# Nanobody recognition of a putative Se/S carrier protein-like domain

The target is a putative Se/S carrier protein-like domain-containing protein from Bacillota.

Target sequence: MKEKQFGVITFKSTHYAIKGDLIFKEHNINYRTIPTPREITRSCGLAIKFDLEDTDLVRDIIEKNQLTVEGIFKLIKDDQGYKAEKLN

Starting nanobody, numbered sequentially rather than by an antibody scheme: QVQLVESGGGLVQAGGSLRLSCAASESLSSFGAMGWFRQAPGPEREFVATIVIKEGFTYYRNSVKGRFTISRDNAKNTVYLQMNNMKPEDTAVYYCAAGLKFSLKSVSKANYWGQGTQVTVSS

The predicted pose of the binder on its target:
């Protein structure tokens, strides 16, 4: 978690987060399941971290596999910690 | 050992077209993604285009989007880059790359490289 910026996928429930982990594991991208960053207010405590350069790839994987997500965010580090921006 | 061999480079006038080919020494299904990078005189090899072999998703550097098309022929173990409406700034050595993962938009994600083919666009 020392990266200047990265992407995060959030989910409505642990059920969807587990499905997301299985899908991204099968698609062989650089990702990790992480605790949902506190900068993002959500009901589920699990999220998926991914490299921002892969945002379009991540969206395509989500769409093709019909994965239900709550949101996709960019986290940017500054001197005070991370700031979350929702991605379109 | 995986080998990638580029061909199709050369001299073309601005506005013209070229098609690059990259023949792999094994089945394309051995890779997560294949793509093209280029290096002009200067410091860095830059991403041009990539294709995710299993899914067929394609991604492009913004400056070539709409002008370049990446495609593949699995039966020939070959990936192509069709370059249309070429500009002098497209002049570079073009490198074929293959990655074991689906992400291939940066040099650090490439596991294998070709030797490169020169493309020169005259104004």
């Amino acid at each position: 978690m020392k990266e200047k910026q990265f992407g995060v996928i959030t989910f409505k429930s642990t059920h969807y987060a587990i499905k997301g982990d299985l899908i991204f594991k099968e698609h062989n991208i650089n990702y990790r399941t992480i605790p949902t960053p506190r900068e993002i207010t959500r009901s589920c405590g699990l999220a998926i971290k991914f490299d921002l350069e892969d945002t379009d790839l991540v969206r395509d994987i989500i769409e093709k596999n019909q994965l239900t997500v709550e949101g996709i965010f960019k986290l940017i580090k500054d001197d005070q910690g991370y700031k979350a921006e929702k991605l379109n | 050992q995986v080998q990638l061999v580029e061909s199709g480079g050369g001299l073309v006038q601005a506005g013209g077209s070229l098609r690059l080919s990259c023949a792999a020494s094994e089945s394309l299904s051995s890779f997560g993604a294949m793509g093209w990078f280029r290096q002009a005189p200067g410091p860095e090899r830059e991403f041009v285009a990539t294709i995710v072999i299993k899914e067929g998703f394609t991604y492009y550097r913004n400056s070539v989007k709409g002008r370049f098309t990446i495609s593949r022929d699995n039966a020939k173990n070959t990936v192509y880059l069709q370059m249309n409406n070429m500009k002098p700034e497209d002049t570079a050595v073009y490198y074929c790359a293959a990655g074991l993962k689906f992400s291939l938009k940066s040099v650090s994600k490439a596991n294998y490289w070709g030797q490169g083919t020169q493309v020169t666009v005259s104004s």

All structures and effects on binding described here come from computation, not experiment.

## 1. F102M

With F102M, the binder's predicted association with the target improves. In CDR3, the binder's F102 rests against target H27 and N28 and forms a backbone-to-backbone hydrogen bond with N28. Methionine gives up the N28 contacts, keeps H27 and reaches target I29 and L57. Its flexible chain may fit these nonpolar neighbors better than a rigid ring does. This mutant replaces the starting sequence as the working design, the base for further edits.

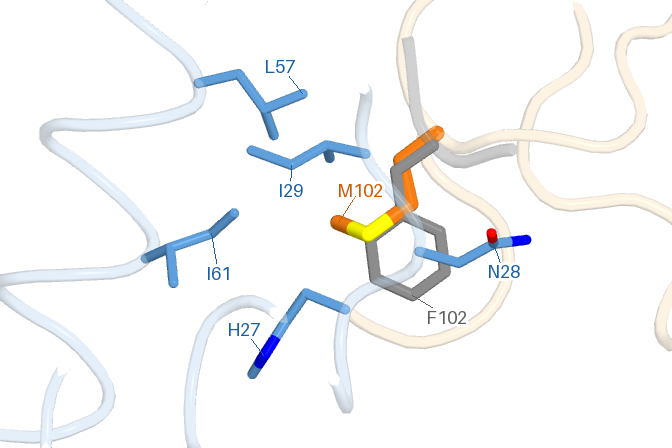
F102M near target H27, N28, I29 and L57, with the old side chain in gray, the new one in orange and target residues in blue. In every panel, a dashed line is a polar contact in that particular model; some don't hold up in repeat predictions, and the text doesn't count them.

## 2. F57I and K109L

Together, F57I and K109L are a large predicted setback. Beforehand, the binder's F57 in CDR2 lies against target L57, D60 and K64, while its K109 in CDR3 forms salt bridges with target D51 and E53. The mutant cannot be placed on the target with confidence, so its contacts are unknown. Losing the aromatic ring, the positive charge or both could be responsible. Neither edit is kept.

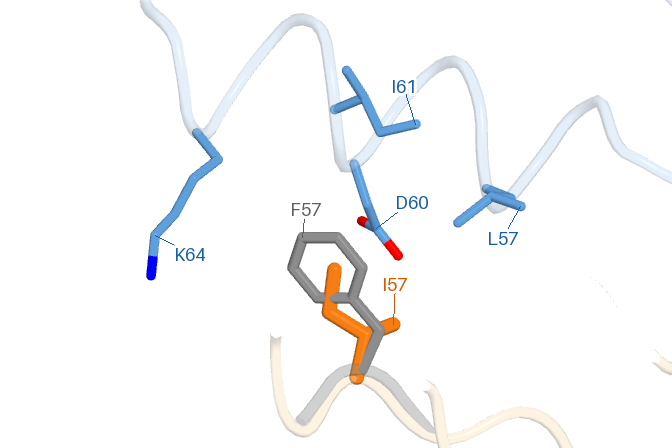
F57I near target L57, D60, I61 and K64, with the mutant superimposed on the earlier design's pose.

## 3. E55L and M102Y

The pairing of E55L and M102Y is predicted to enhance affinity over the working design. In CDR2, binder position 55 trades a hydrogen bond with target H27 for packing against target K64, whose long hydrocarbon stem can suit a leucine. The binder's Y102 leaves target L57, retains H27 and I29, and restores the packing and backbone hydrogen bond with N28. Binder K101 also gains a hydrogen bond to target N30. The credit cannot be divided between the edits, and both enter the working design.

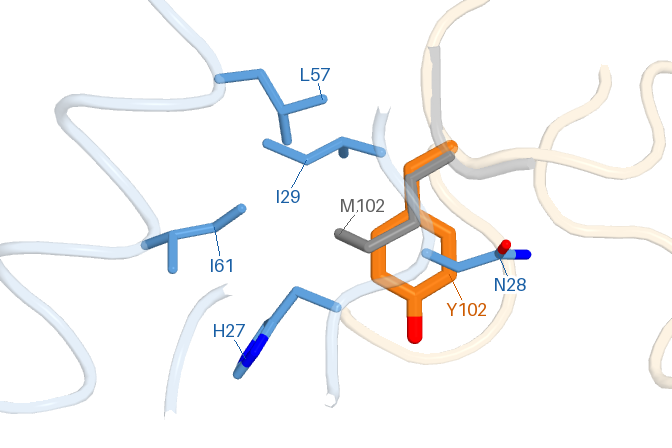
M102Y among target H27, N28, I29, L57 and I61.

## 4. F57R

The F57R mutant falls far short of the working design in predicted binding. The binder's F57 lies against D60 and K64 on a target helix, but with arginine no reliable pose emerges. Although arginine could in principle pair with the aspartate, it would also bring positive charge near the lysine. The result suggests that this site prefers a nonpolar ring, and F57 stays.

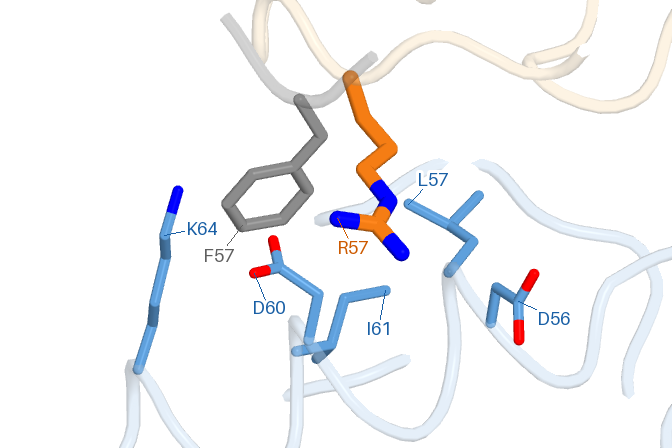
F57R beside target D56, L57, D60 and K64.

## 5. Y102K

With Y102K, the modelled binder holds the target less tightly. Lysine still touches target H27 and adds a hydrogen bond to its backbone, but loses tyrosine's packing on target N28 and I29 and the backbone bond with N28. The new bond apparently does not repay those losses, and a charge may be costly so near nonpolar side chains. The edit is dropped.

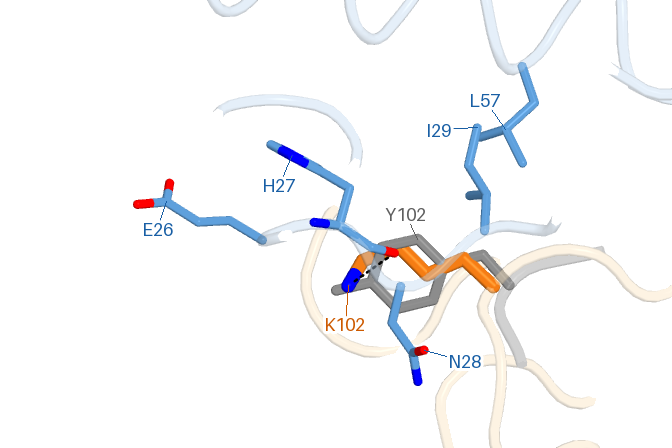
Y102K near target H27, N28, I29 and L57.

## 6. Y102S and S103K

With Y102S and S103K, the predicted association deteriorates sharply. The binder adopts a different pose, in which its residue 102 leaves target H27, N28 and I29 and hydrogen-bonds to D60 instead. Binder S103 had hydrogen-bonded to target E53 and D54, whereas K103 finds no lasting partner. An acidic neighborhood evidently does not guarantee lysine a salt bridge. Neither edit can be blamed alone, and both are discarded.

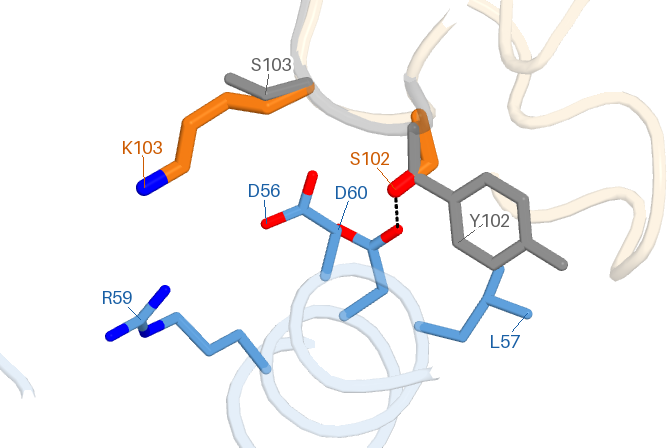
Y102S and S103K near target D56, L57, R59 and D60, with the old binder superimposed on the new pose.

## 7. K109L

On its own, K109L is a predicted setback. Salt bridges from the binder's lysine to target D51 and E53 give way to a leucine that only grazes N30 and E53. Binder S106 also loses its hydrogen bond to target E53, and binder Y102 its packing on target I29. This acidic loop appears to need a positive partner, so K109 is retained. The loss is smaller than in mutant 2, hinting that F57I contributed there, although the backgrounds differ.

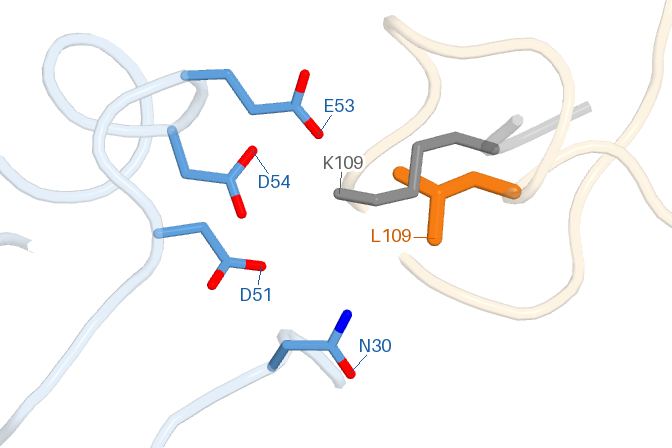
K109L facing target N30, D51, E53 and D54.

## 8. Y59S

Compared with the working design, Y59S is predicted to reduce affinity greatly. In CDR2, the binder's Y59 lies across target D56, L57 and D60 and hydrogen-bonds to D60. Serine also has a hydroxyl but lacks the reach, and merely brushes D56. Binder F57 picks up target I61, while binder K101 loses its bond to target N30. The ring probably both covers the helix surface and positions the hydroxyl, and Y59 stays.

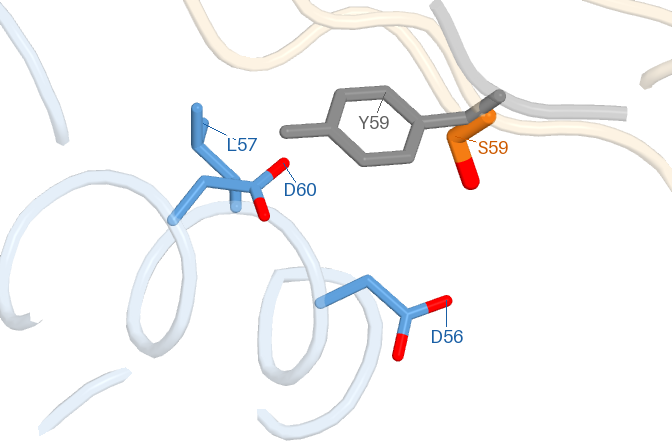
Y59S opposite target D56, L57 and D60.

## 9. F57H

The binder carrying F57H underperforms the working design by a wide margin in predicted binding. Histidine keeps phenylalanine's contact with target D60 but not with K64, and binder L55 loses K64 as well. Aromatic character alone seems insufficient: a smaller, more polar ring may be a poor partner for the lysine's hydrocarbon stem. The edit is not adopted.

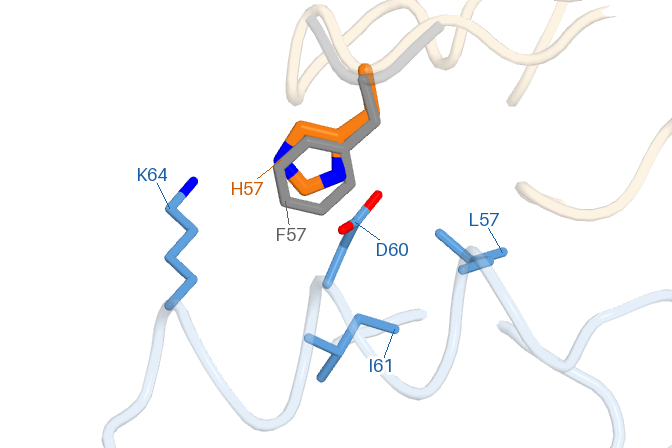
F57H alongside target L57, D60, I61 and K64.

## 10. Y102N

With Y102N, the binder is predicted to grip the target more tightly. Asparagine gives up packing on target H27 and I29, but hydrogen-bonds to the H27 backbone while keeping the packing and backbone bond with target N28. Binder L55 now touches H27 too. Lysine also bonded to the H27 backbone, yet lost N28, so the advantage may lie in a short, neutral amide that engages both residues. N102 joins the working design.

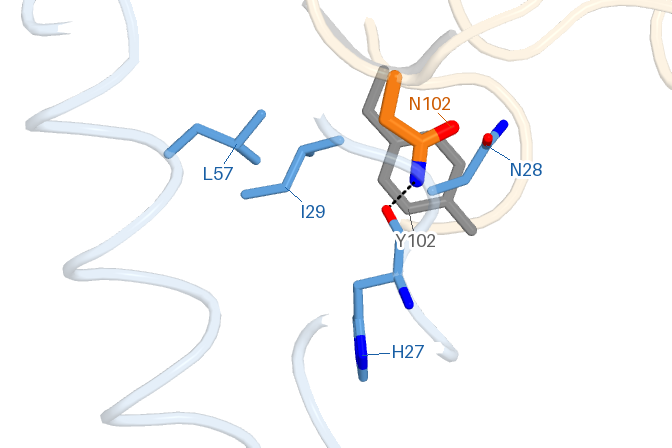
Y102N next to target H27, N28, I29 and L57.

## 11. Y59L

With Y59L, the computed association weakens. Leucine packs against target D56 but loses L57 and D60, including the hydrogen bond. Neighboring contacts rearrange: binder V52 reaches target L57 and binder F57 reaches target D56, but binder L55 and F57 both leave target K64. Binder K105 exchanges its salt bridge with target D56 for a backbone hydrogen bond to E53. Nonpolar bulk seems to replace only part of what tyrosine offers, and Y59 remains.

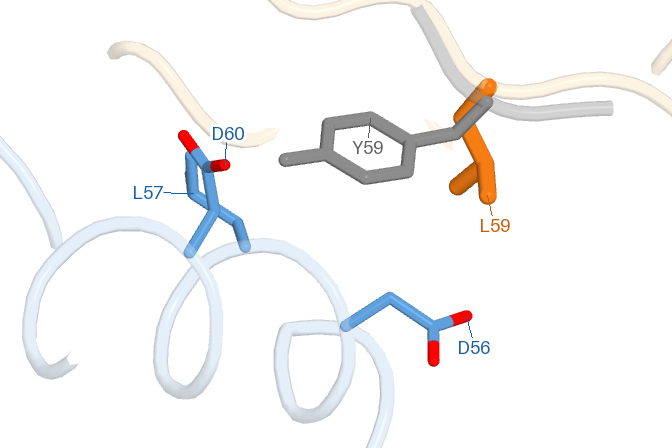
Y59L opposite target D56, L57 and D60.

## 12. S106H

For S106H, the prediction is a setback. In CDR3, the binder's S106 hydrogen-bonds to target E53, whereas histidine makes only glancing contact with it. Histidine can donate hydrogen bonds, but its larger ring probably cannot present a donor where the small hydroxyl sits. The working design keeps serine.

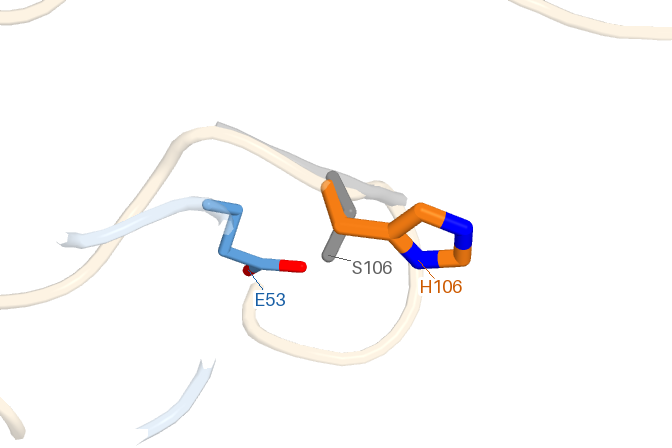
S106H near target E53.

## 13. L55Y and S103P

Combined, L55Y and S103P are predicted to lower affinity substantially. Binder Y55 touches target H27 and K64, just as leucine did. Binder P103 packs against target D54 and L57 but cannot supply serine's hydrogen bond to D54. The pose shifts, binder Y59 loses its packing on target D56 and D60, and binder L100 loses its backbone bond to target N28. Proline's constrained backbone is a plausible cause, but the bulkier tyrosine cannot be cleared. Both edits are set aside.

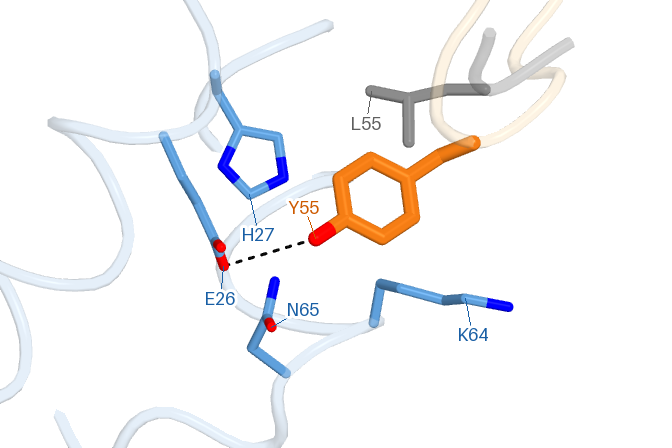
L55Y near target E26, H27, K64 and N65.

## 14. S103I

The S103I mutant trails the working design badly in predicted binding. Isoleucine exchanges the hydrogen bond to target D54 for packing on target L57. Binder N102 gains a hydrogen bond to the backbone of target N28, but binder L100 and K101 lose their contacts with that residue, and binder L55 leaves target K64. Serine's small size and hydroxyl probably help seat CDR3 against the target, and S103 is kept.

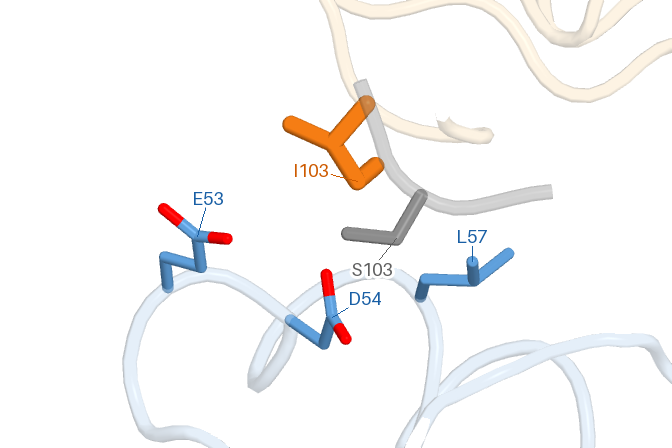
S103I beside target E53, D54 and L57.

## 15. N102L

With N102L, the binder appears in the model to bind less tightly. Leucine packs on target H27 but loses the hydrogen bond to its backbone and all contact with target N28. Binder L55 also leaves target H27, and binder F57 leaves target L57. Because the two side chains are similar in size, the amide's polarity probably matters, and asparagine stays.

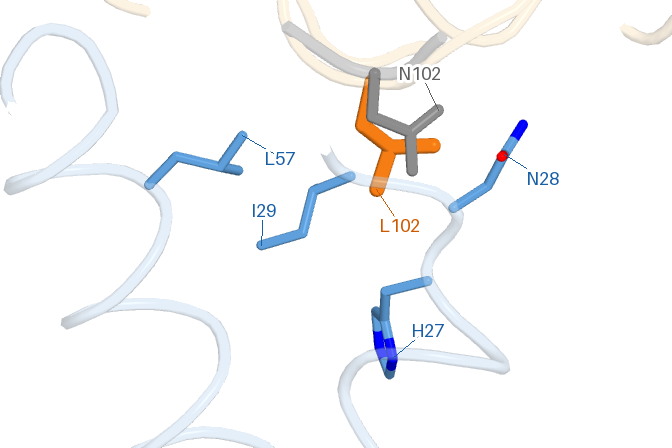
N102L near target H27, N28, I29 and L57.

## 16. L100I

With L100I, the predicted association holds roughly steady. This CDR3 residue of the binder hydrogen-bonds to target N28 through its own backbone, both before and after the edit, which likely explains why a similar side chain is tolerated. With no clear gain, the working design retains leucine.

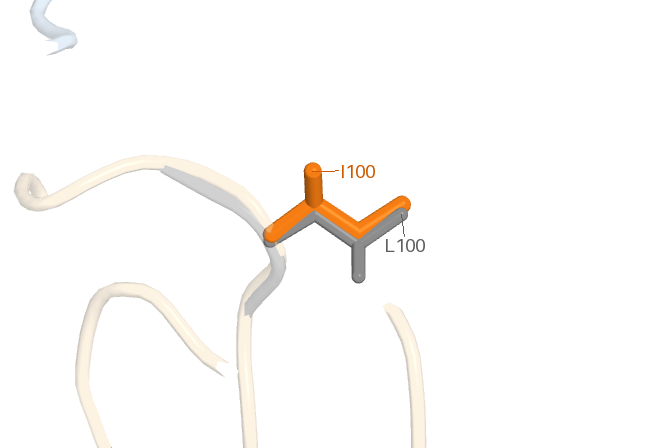
L100I, with no target residue near enough to be drawn.

## The final design and the target's preferences

The best design overall is mutant 10, which carries E55L and F102N relative to the start. Its interface is modelled with confidence, and its predicted binding is far better than that of the starting nanobody.

Final sequence: QVQLVESGGGLVQAGGSLRLSCAASESLSSFGAMGWFRQAPGPEREFVATIVIKLGFTYYRNSVKGRFTISRDNAKNTVYLQMNNMKPEDTAVYYCAAGLKNSLKSVSKANYWGQGTQVTVSS

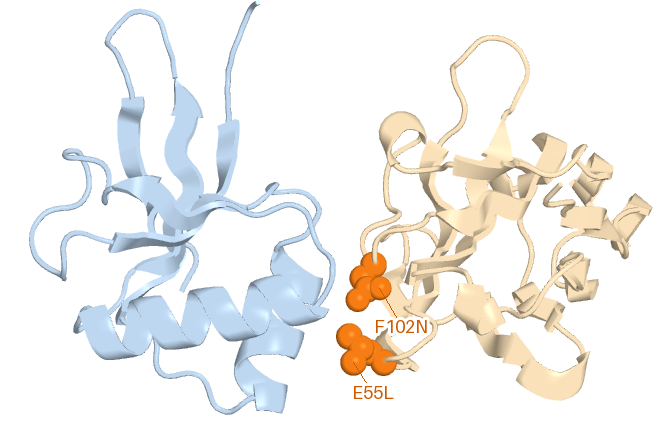
The final complex, with the target in pale blue, the binder in pale orange and side chains that differ from the start as orange spheres.

On the target's helical surface, the predictions favor large CDR2 side chains: phenylalanine at binder position 57 against target L57, D60 and K64, and tyrosine at binder position 59 to cover target D56, L57 and D60 and hydrogen-bond to D60. Leucine at binder position 55 fits against target H27 and K64, although its benefit is never isolated.

Around target H27 and N28, they favor asparagine at binder position 102, where it bonds to the target backbone. Methionine's gain over phenylalanine shows that nonpolar packing can also serve there, but lysine and leucine each fare worse than the residue they replace. Binder position 100 contributes through its backbone and accepts leucine or isoleucine.

Along the target's acidic stretch, they favor small hydroxyls and well-placed positive charge: binder S103 for target D54, binder S106 for target E53, and binder K109 for target D51 and E53. Binder K101 and K105 also make contacts, but their importance is untested.

The predictions weigh against polar or charged replacements for the binder's F57, smaller residues in place of Y59, bulkier ones at S103 or S106, and loss of the charge at K109.